Swapping side chains on a minibinder

The target is the T9SS type A sorting domain-containing protein from Emticicia sp. CRIBPO.

Target sequence: DYSKTETILIDAQSIQWVSLYPNPVTDYFALKADESMVIRRVDIYDQKGNLVLSTQEKPFTRINVEKLNAGIYQVKVTGNEGEISIQRMVKK

Starting binder: SKFAKELYEKGAKLLIEVLEKGKDGYSEKELKKEVKKTLKPYVNDVYANIIQDVLTDPELDDKELIKAFKSVLDYIAKNQ

Here is the predicted structure of the unmutated complex.
């Protein structure tokens, strides 16, 4: 009856489980997940909040961003069990 | 920090309302308005859109939704 959800939300911080490289990126980047983790989807948002790229196509080792304008992007990586990692990507 | 505490408090309120009402209880416009109304002083447009996309993700059950939502708030709190 009381908010256990609020308590869960303020507990320990999430652990980073994926690396994005290179950053800055020009043409393409790769994601490397921790050994036990499986990437399900990648979503890229521009600074206005528009979803500019969404892909579930494996492998996630060569994601093409040539068509994106130079700028700062947020890359949301979703795992098979609801894991999320968000990373700032600098596109040149 | 005071920012992080307020973000988590407001975020928890939003998440609880969504869980109680169910995903089908909001239109896309209603949910976006509620996200912005509840979190606006603490999130920008890109973060609000990310939060809305998480809250409406049909592939997440309630346990996964709570985990995903926390991950987003953790990121926002670290990158304020």
């Amino acid at each position: 009856d009381y908010s256990k959800t609020e308590t869960i939300l303020i507990d320990a911080q999430s652990i980073q489980w994926v690396s994005l490289y290179p950053n800055p990126v020009t043409d393409y980047f790769a994601l490397k997940a921790d050994e036990s983790m499986v990437i399900r989807r990648v979503d890229i948002y521009d600074q206005k909040g528009n979803l500019v790229l969404s892909t579930q196509e494996k492998p996630f080792t060569r994601i093409n961003v040539e068509k994106l304008n130079a700028g700062i992007y947020q890359v949301k990586v979703t795992g098979n069990e609801g894991e999320i990692s968000i990373q700032r990507m600098v596109k040149k | 920090s005071k920012f992080a505490k307020e973000l988590y408090e407001k975020g928890a309120k939003l998440l609880i309302e969504v869980l109680e009402k169910g995903k089908d209880g909001y239109s896309e416009k209603e949910l976006k308005k509620e996200v912005k109304k509840t979190l606006k002083p603490y999130v920008n447009d890109v973060y609000a859109n990310i939060i809305q996309d998480v809250l409406t993700d049909p592939e997440l059950d309630d346990k996964e939704l709570i985990k995903a939502f926390k991950s987003v708030l953790d990121y926002i709190a670290k990158n304020q």

All structures and binding outcomes here are computed predictions, not measurements.

Would ordering N to Y at position 49, K to L at 70 and S to T at 71 give a better predicted binder? In the starting design, our baseline, these residues touch the target's G49, L9 and I84 respectively.

Result: No, a far worse one. Binder L70 shifts to target I8 and A12 and T71 stays on target I84, but positions 49 and 67 lose hydrogen bonds to the target's backbone. Those losses may explain the predicted drop.

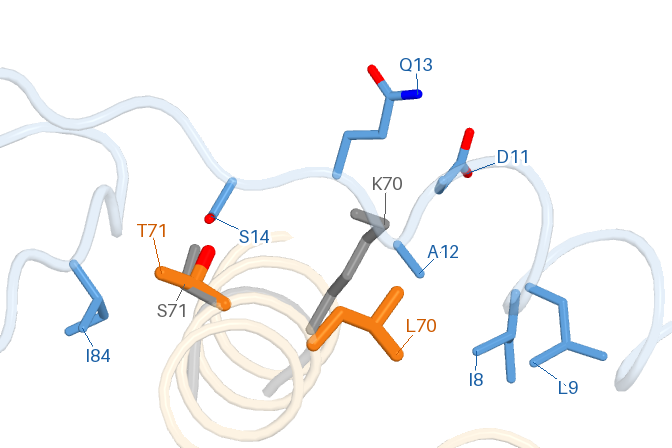
K to L at 70 and S to T at 71 near target L9, A12 and I84, with old side chains gray, new ones orange and target residues blue. These views use one predicted model apiece and draw its polar contacts as dashes; a bond that most other predictions lack is treated as absent in the text.

Would the mutant with I to Y at position 66 and Y to W at 75 bind better or worse? Binder I66 grazes target I8, while Y75 hydrogen-bonds to target Q74 and rests on I86.

Result: Far worse, by prediction. Y66 reaches target I8 and L9, but W75 lacks the hydrogen bond and binder V72 loses target I86. The larger rings may disturb the fit.

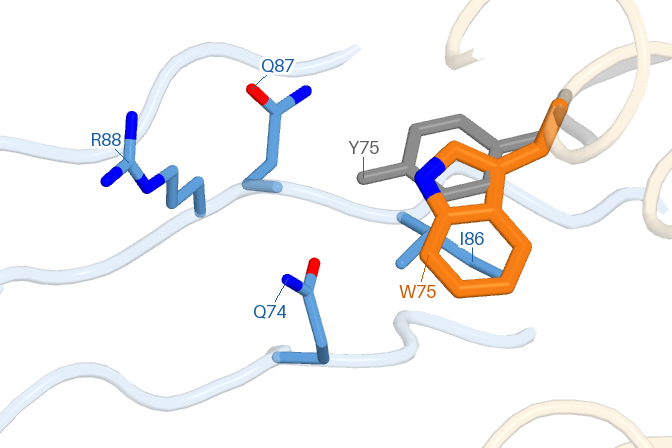
Y to W at 75, beside target Q74 and I86.

What do E to L at position 64 and D to K at 74 do to affinity? E64 lies against target E81 and G82, and D74 against target Q13 and S14.

Result: Predicted affinity holds about steady. L64 keeps target E81, and K74 hydrogen-bonds to the target's backbone at A12 instead of S14, apparently an even trade.

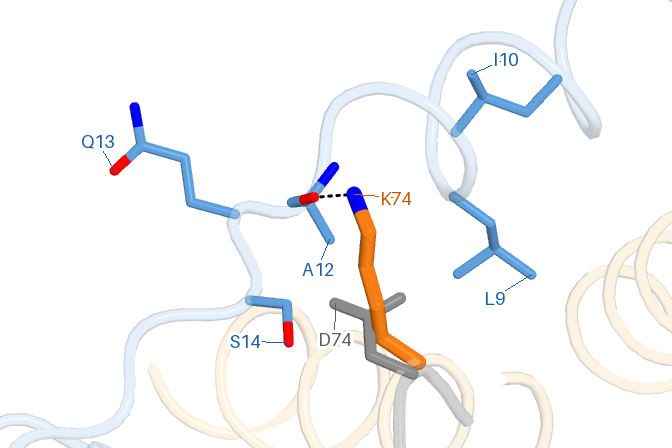
D to K at 74, with target A12, Q13 and S14.

Would ordering D to N at position 74 and K to E at 78 give a better binder? D74 hydrogen-bonds to the backbone of target S14, a residue that binder K78 only brushes.

Result: Yes, a better predicted binder, and the new baseline. N74 settles against target A12, and E78 hydrogen-bonds to target S14. A carboxylate is a good partner for serine, which may help, though either swap could be responsible.

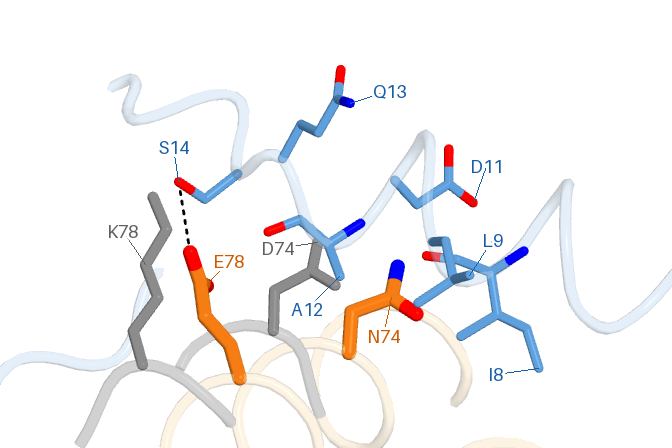
D to N at 74 and K to E at 78, near target A12 and S14.

Would the mutant with V to A at position 46, N to F at 49 and N to M at 74 bind the target better or worse than the baseline? V46 sits against target Q47, G49 and Q74, N49 hydrogen-bonds to target G49, and N74 touches target A12.

Result: Far worse in the prediction, with no reliable bound structure. Alanine offers less packing surface and phenylalanine's ring cannot replace the hydrogen bond, so both are suspects.

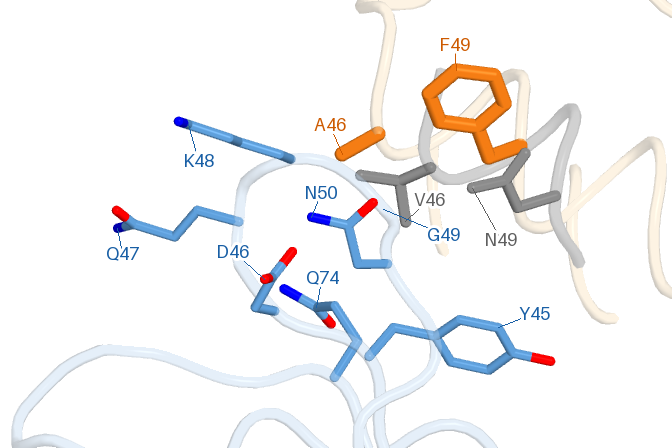
V to A at 46 and N to F at 49, with target Q47, G49 and Q74.

What does A to S at position 68 do to affinity? The alanine's methyl group rests on target I84.

Result: It lowers predicted affinity. S68 keeps that contact and adds a hydrogen bond to the backbone of target G82, while binder V46 loses target Q74. Tucking a hydroxyl beside isoleucine may cost more in shed water than the bond repays.

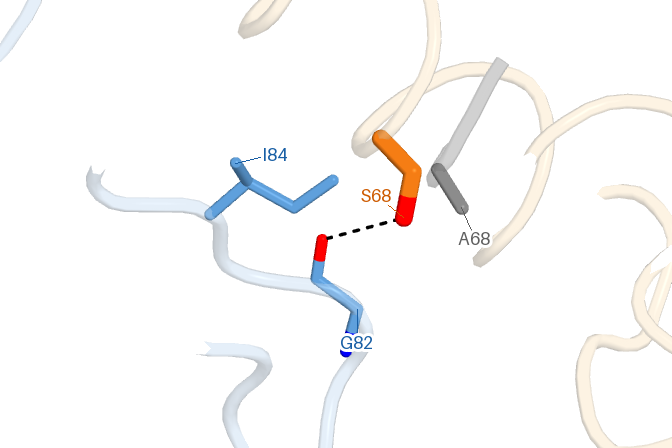
A to S at 68, beside target G82 and I84.

Would ordering Y to F at position 47 improve the binder? Y47 has no consistent contact with the target.

Result: No, the two are predicted to be equivalent. F47 meets target Q74, while binder N74 slips off target A12. The tyrosine hydroxyl seems dispensable.

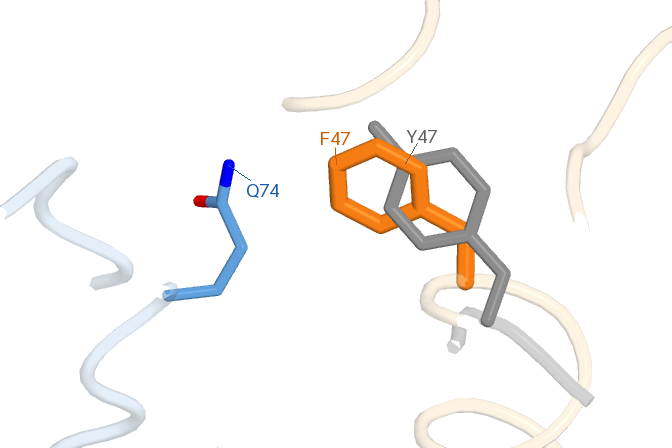
Y to F at 47, with target Q74.

Would the mutant with I to W at position 50 and E to Y at 78 bind better or worse? I50 leans on target Y45, and E78 hydrogen-bonds to target S14.

Result: Predicted binding is far worse, and the binder cannot be placed with confidence. Tryptophan may be too bulky beside target Y45, but there are no contacts to confirm it.

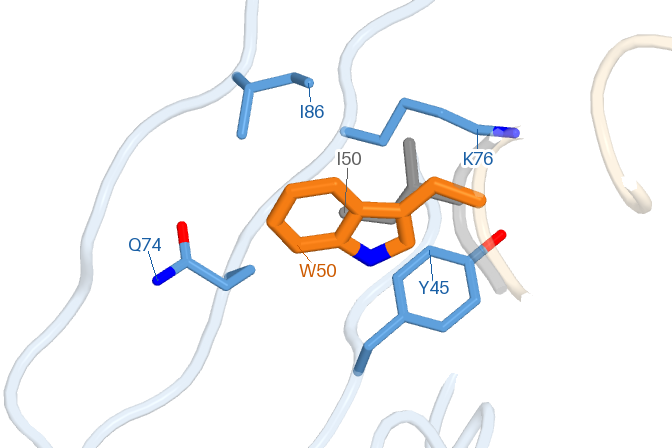
I to W at 50, among target Y45, Q74 and I86.

What do E to S at position 9, A to S at 12 and S to M at 71 do to affinity? Only S71 has a steady partner, target I84.

Result: They raise predicted affinity, and all three join the baseline. S12 touches target T5 and L9, M71 spans target E83 and I84, and binder K67 gains a salt bridge to target E83. Flexible, nonpolar methionine plausibly suits the isoleucine, though the credit may be shared.

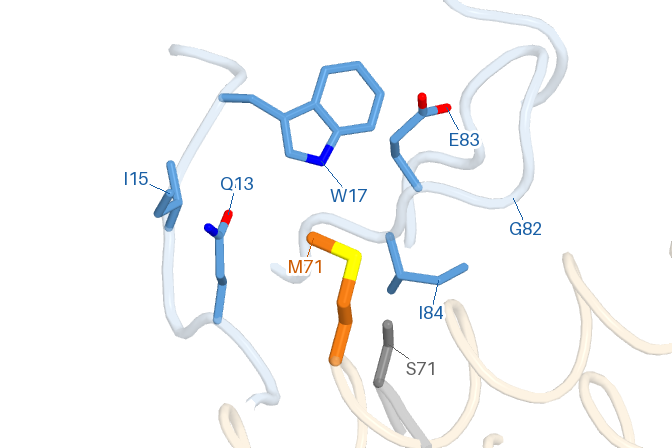
S to M at 71, near target Q13, E83 and I84.

Would ordering K to L at position 13, V to P at 46 and E to R at 64 give a better binder? K13 has no steady partner, V46 meets target Q47, G49 and Q74, and E64 meets target E81 and G82.

Result: No, a far worse predicted binder, without a dependable docking position. Proline may distort the binder's third helix, although the other swaps cannot be cleared.

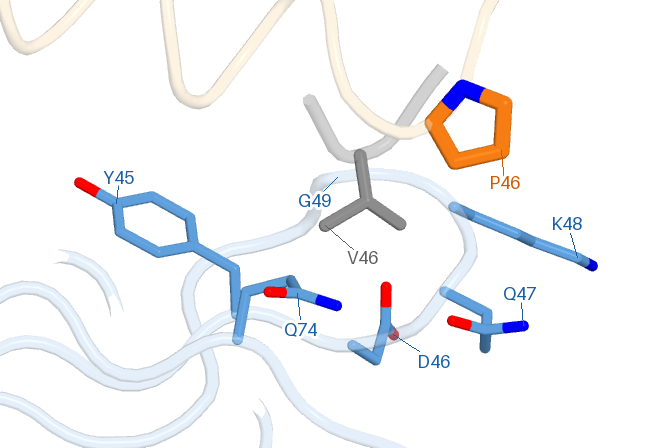
V to P at 46, with target Q47, G49 and Q74.

Would the mutant with Y to H at position 75 bind better or worse than the baseline? Y75 hydrogen-bonds to target Q74 and lies on target I86.

Result: Better, by prediction, so H75 is carried forward. It keeps target I86, and binder M71 now reaches target Q13, yet hydrogen bonds to target Q74, A12 and S14 disappear. A smaller ring may fit more easily, but the contacts do not explain the gain.

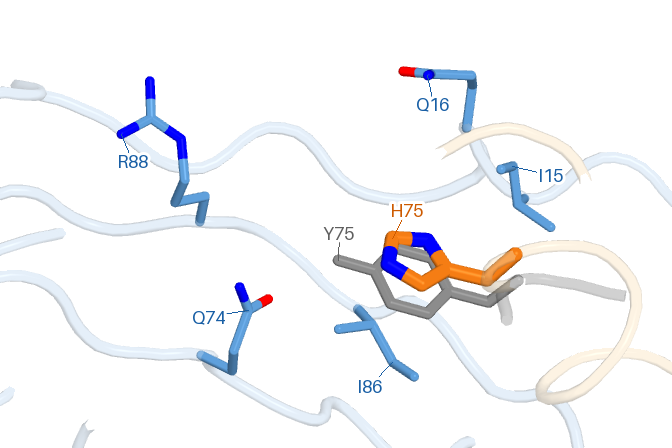
Y to H at 75, beside target Q74 and I86.

What do V to E at position 54 and E to Q at 64 do to affinity? V54 skims target K76, and E64 touches target E81 and G82.

Result: Predicted affinity falls. E54 forms a salt bridge with target K76 and touches I84, while Q64 hydrogen-bonds to target E81 but leaves G82. A charge against the target's nonpolar I84 may outweigh the new bonds.

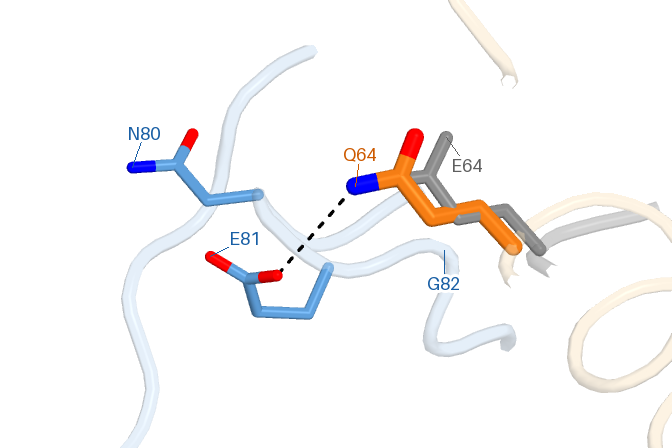
E to Q at 64, with target N80, E81 and G82.

Would ordering Y to F at position 8, Y to M at 47 and E to A at 59 improve the binder? Y8 rests on target L9, Y47 grazes target Q74, and E59 forms salt bridges with target R40 and R41.

Result: No, predicted binding is equivalent. F8 keeps target L9, M47 reaches target Q74 and I86, and A59 retains a backbone hydrogen bond to target R40. Either the salt bridges matter little or the new packing offsets their loss.

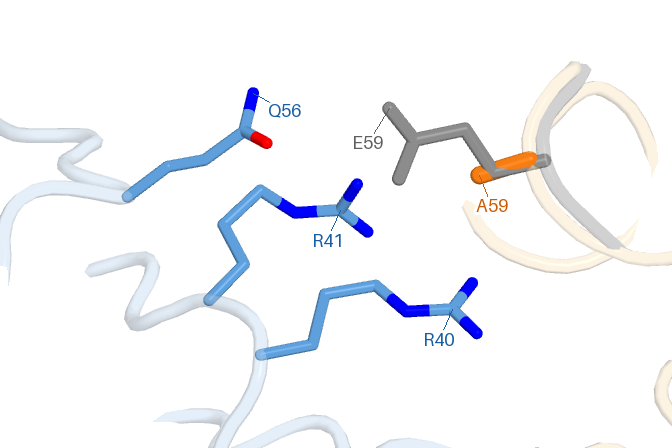
E to A at 59, near target R40, R41 and Q56.

Would the mutant with M to E at position 71 bind better or worse? M71 lies across target Q13, E83 and I84.

Result: Worse than the baseline, by prediction. E71 trades that packing for a hydrogen bond to the backbone of target I84. This lone swap supports methionine's value, and the new charge may also repel target E83.

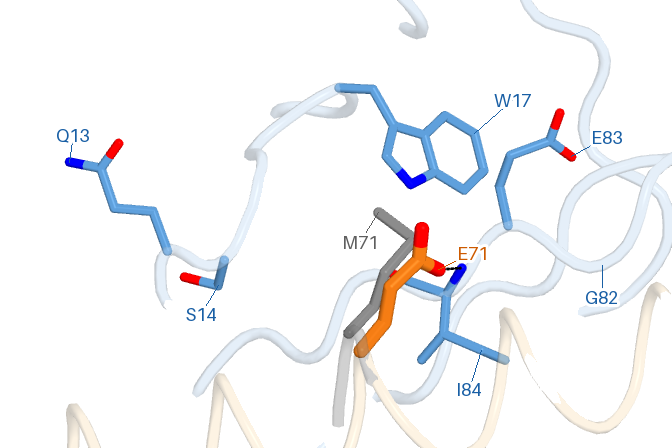
M to E at 71, with target Q13, E83 and I84.

What do E to D at position 59 and F to Y at 69 do to affinity? E59 bonds with target R40, R41 and Q56, and F69 just reaches target L9.

Result: Nothing meaningful is predicted. D59 keeps its backbone hydrogen bond to target R40 and the salt bridge to R41, which seems enough. Y69 makes no stable target contact.

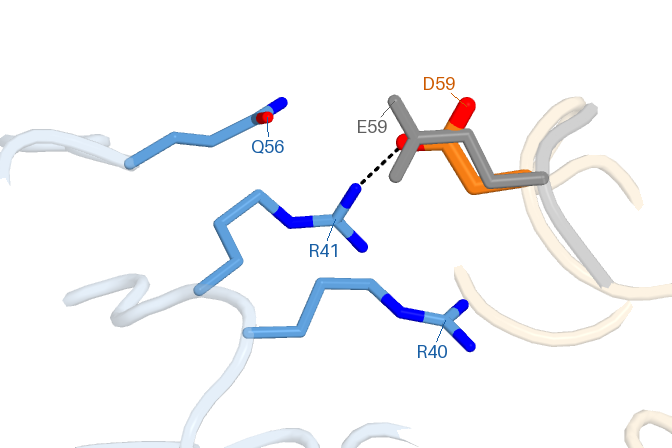
E to D at 59, beside target R40, R41 and Q56.

Would ordering D to W at position 45 and K to Y at 67 give a better binder? D45 brushes target K48 and G49. K67 hydrogen-bonds to the backbone of target E81, touches G82 and pairs with E83.

Result: No, the prediction is far worse and yields no trustworthy complex. Losing lysine's charge pairing could be responsible, as could crowding from tryptophan.

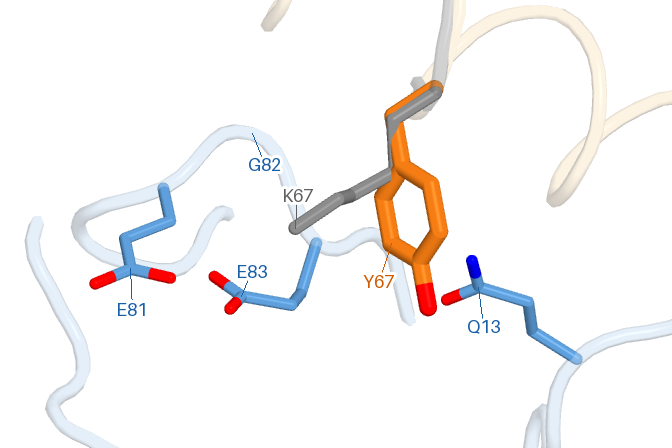
K to Y at 67, overlaid on the baseline's pose, with target E81, G82 and E83.

What do E to R at position 20, E to L at 59 and N to R at 74 do to affinity? E20 skims target Y2, E59 bonds with target R40, R41 and Q56, and N74 touches target A12.

Result: Modelled affinity stays about level. L59 keeps the backbone hydrogen bond and lies along target R40 and R41, perhaps replacing charge attraction with packing. Neither new binder arginine engages the target firmly.

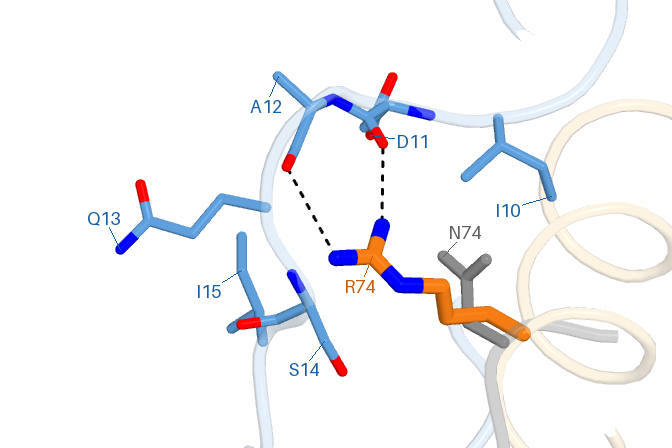
N to R at 74, near target I10, A12, Q13 and S14.

Would the mutant with Y to H at position 8 and E to D at 59 bind better or worse? Y8 sits on target L9, and E59 engages target R40, R41 and Q56.

Result: Neither, as predicted binding is about the same. H8 lets go of target L9, and D59 again holds target R40 and R41. The contact at position 8 appears to contribute little.

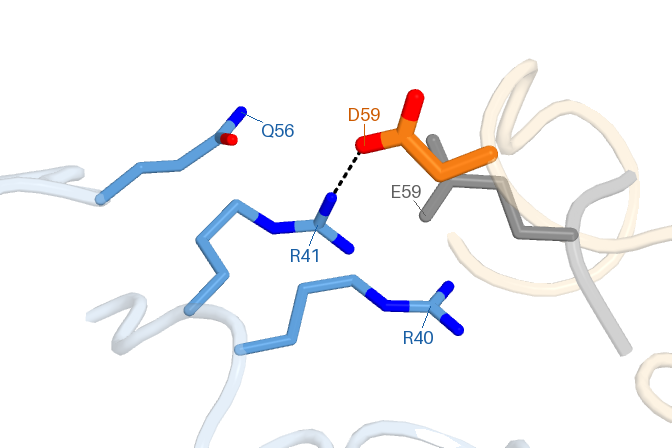
E to D at 59, with target R40, R41 and Q56.

What do V to E at position 46 and I to T at 66 do to affinity? V46 nestles against target Q47, G49 and Q74, while I66 grazes target I8.

Result: Predicted affinity drops sharply, and no convincing bound arrangement emerges. Burying a charge where valine sat is a plausible cause, though threonine may contribute.

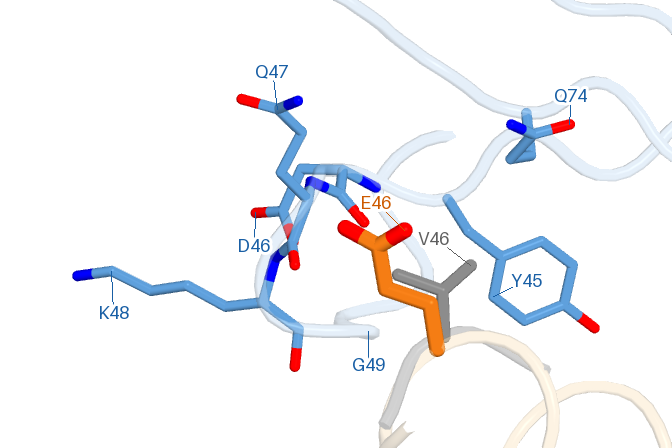
V to E at 46, overlaid on the baseline's pose, with target Q47, G49 and Q74.

The best design overall carries E to S at position 9, A to S at 12, S to M at 71, D to N at 74, Y to H at 75 and K to E at 78. It is predicted to bind far better than the start, with a confidently modelled interface.

Final binder: SKFAKELYSKGSKLLIEVLEKGKDGYSEKELKKEVKKTLKPYVNDVYANIIQDVLTDPELDDKELIKAFKMVLNHIAENQ

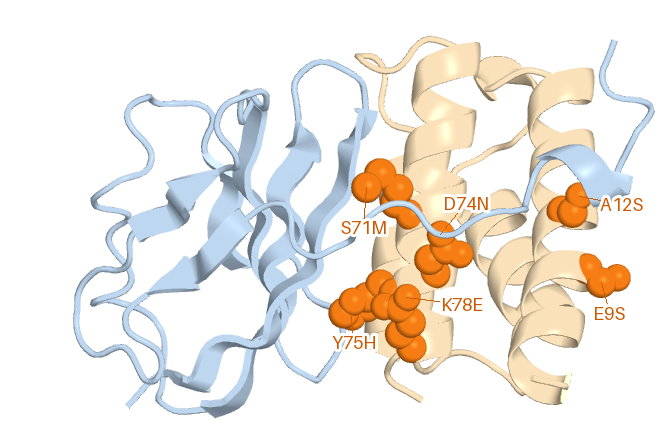
The final complex, with the target pale blue, the binder pale orange and side chains that differ from the start as orange spheres.

The predictions favor a binder whose third and fourth helices cover the target's Y45, I84 and I86 with mostly nonpolar side chains, including I50, A68, M71 and V72. Single swaps give the clearest preferences: alanine over serine at 68, methionine over glutamate at 71, and histidine over tyrosine at 75. Extra polar bonds around target I84 do not by themselves improve predicted binding.

Around that core, the predictions favor keeping the binder's compact V46 and hydrogen-bonding N49 against target G49, and its positive K67 beside target E81 and E83. Every mutant altering one of these fares far worse, though always with other swaps present. Binder N74 and E78 are favored as a pair near target A12 and S14. Binder D53 and D57 bond to target Y45 and R41 respectively but go untested, while positions 8, 47 and 59 tolerate varied side chains.

The predictions argue against large aromatics at binder positions 49, 50 and 67, tryptophan at 75, replacing V46, and pressing a negative charge against target I84.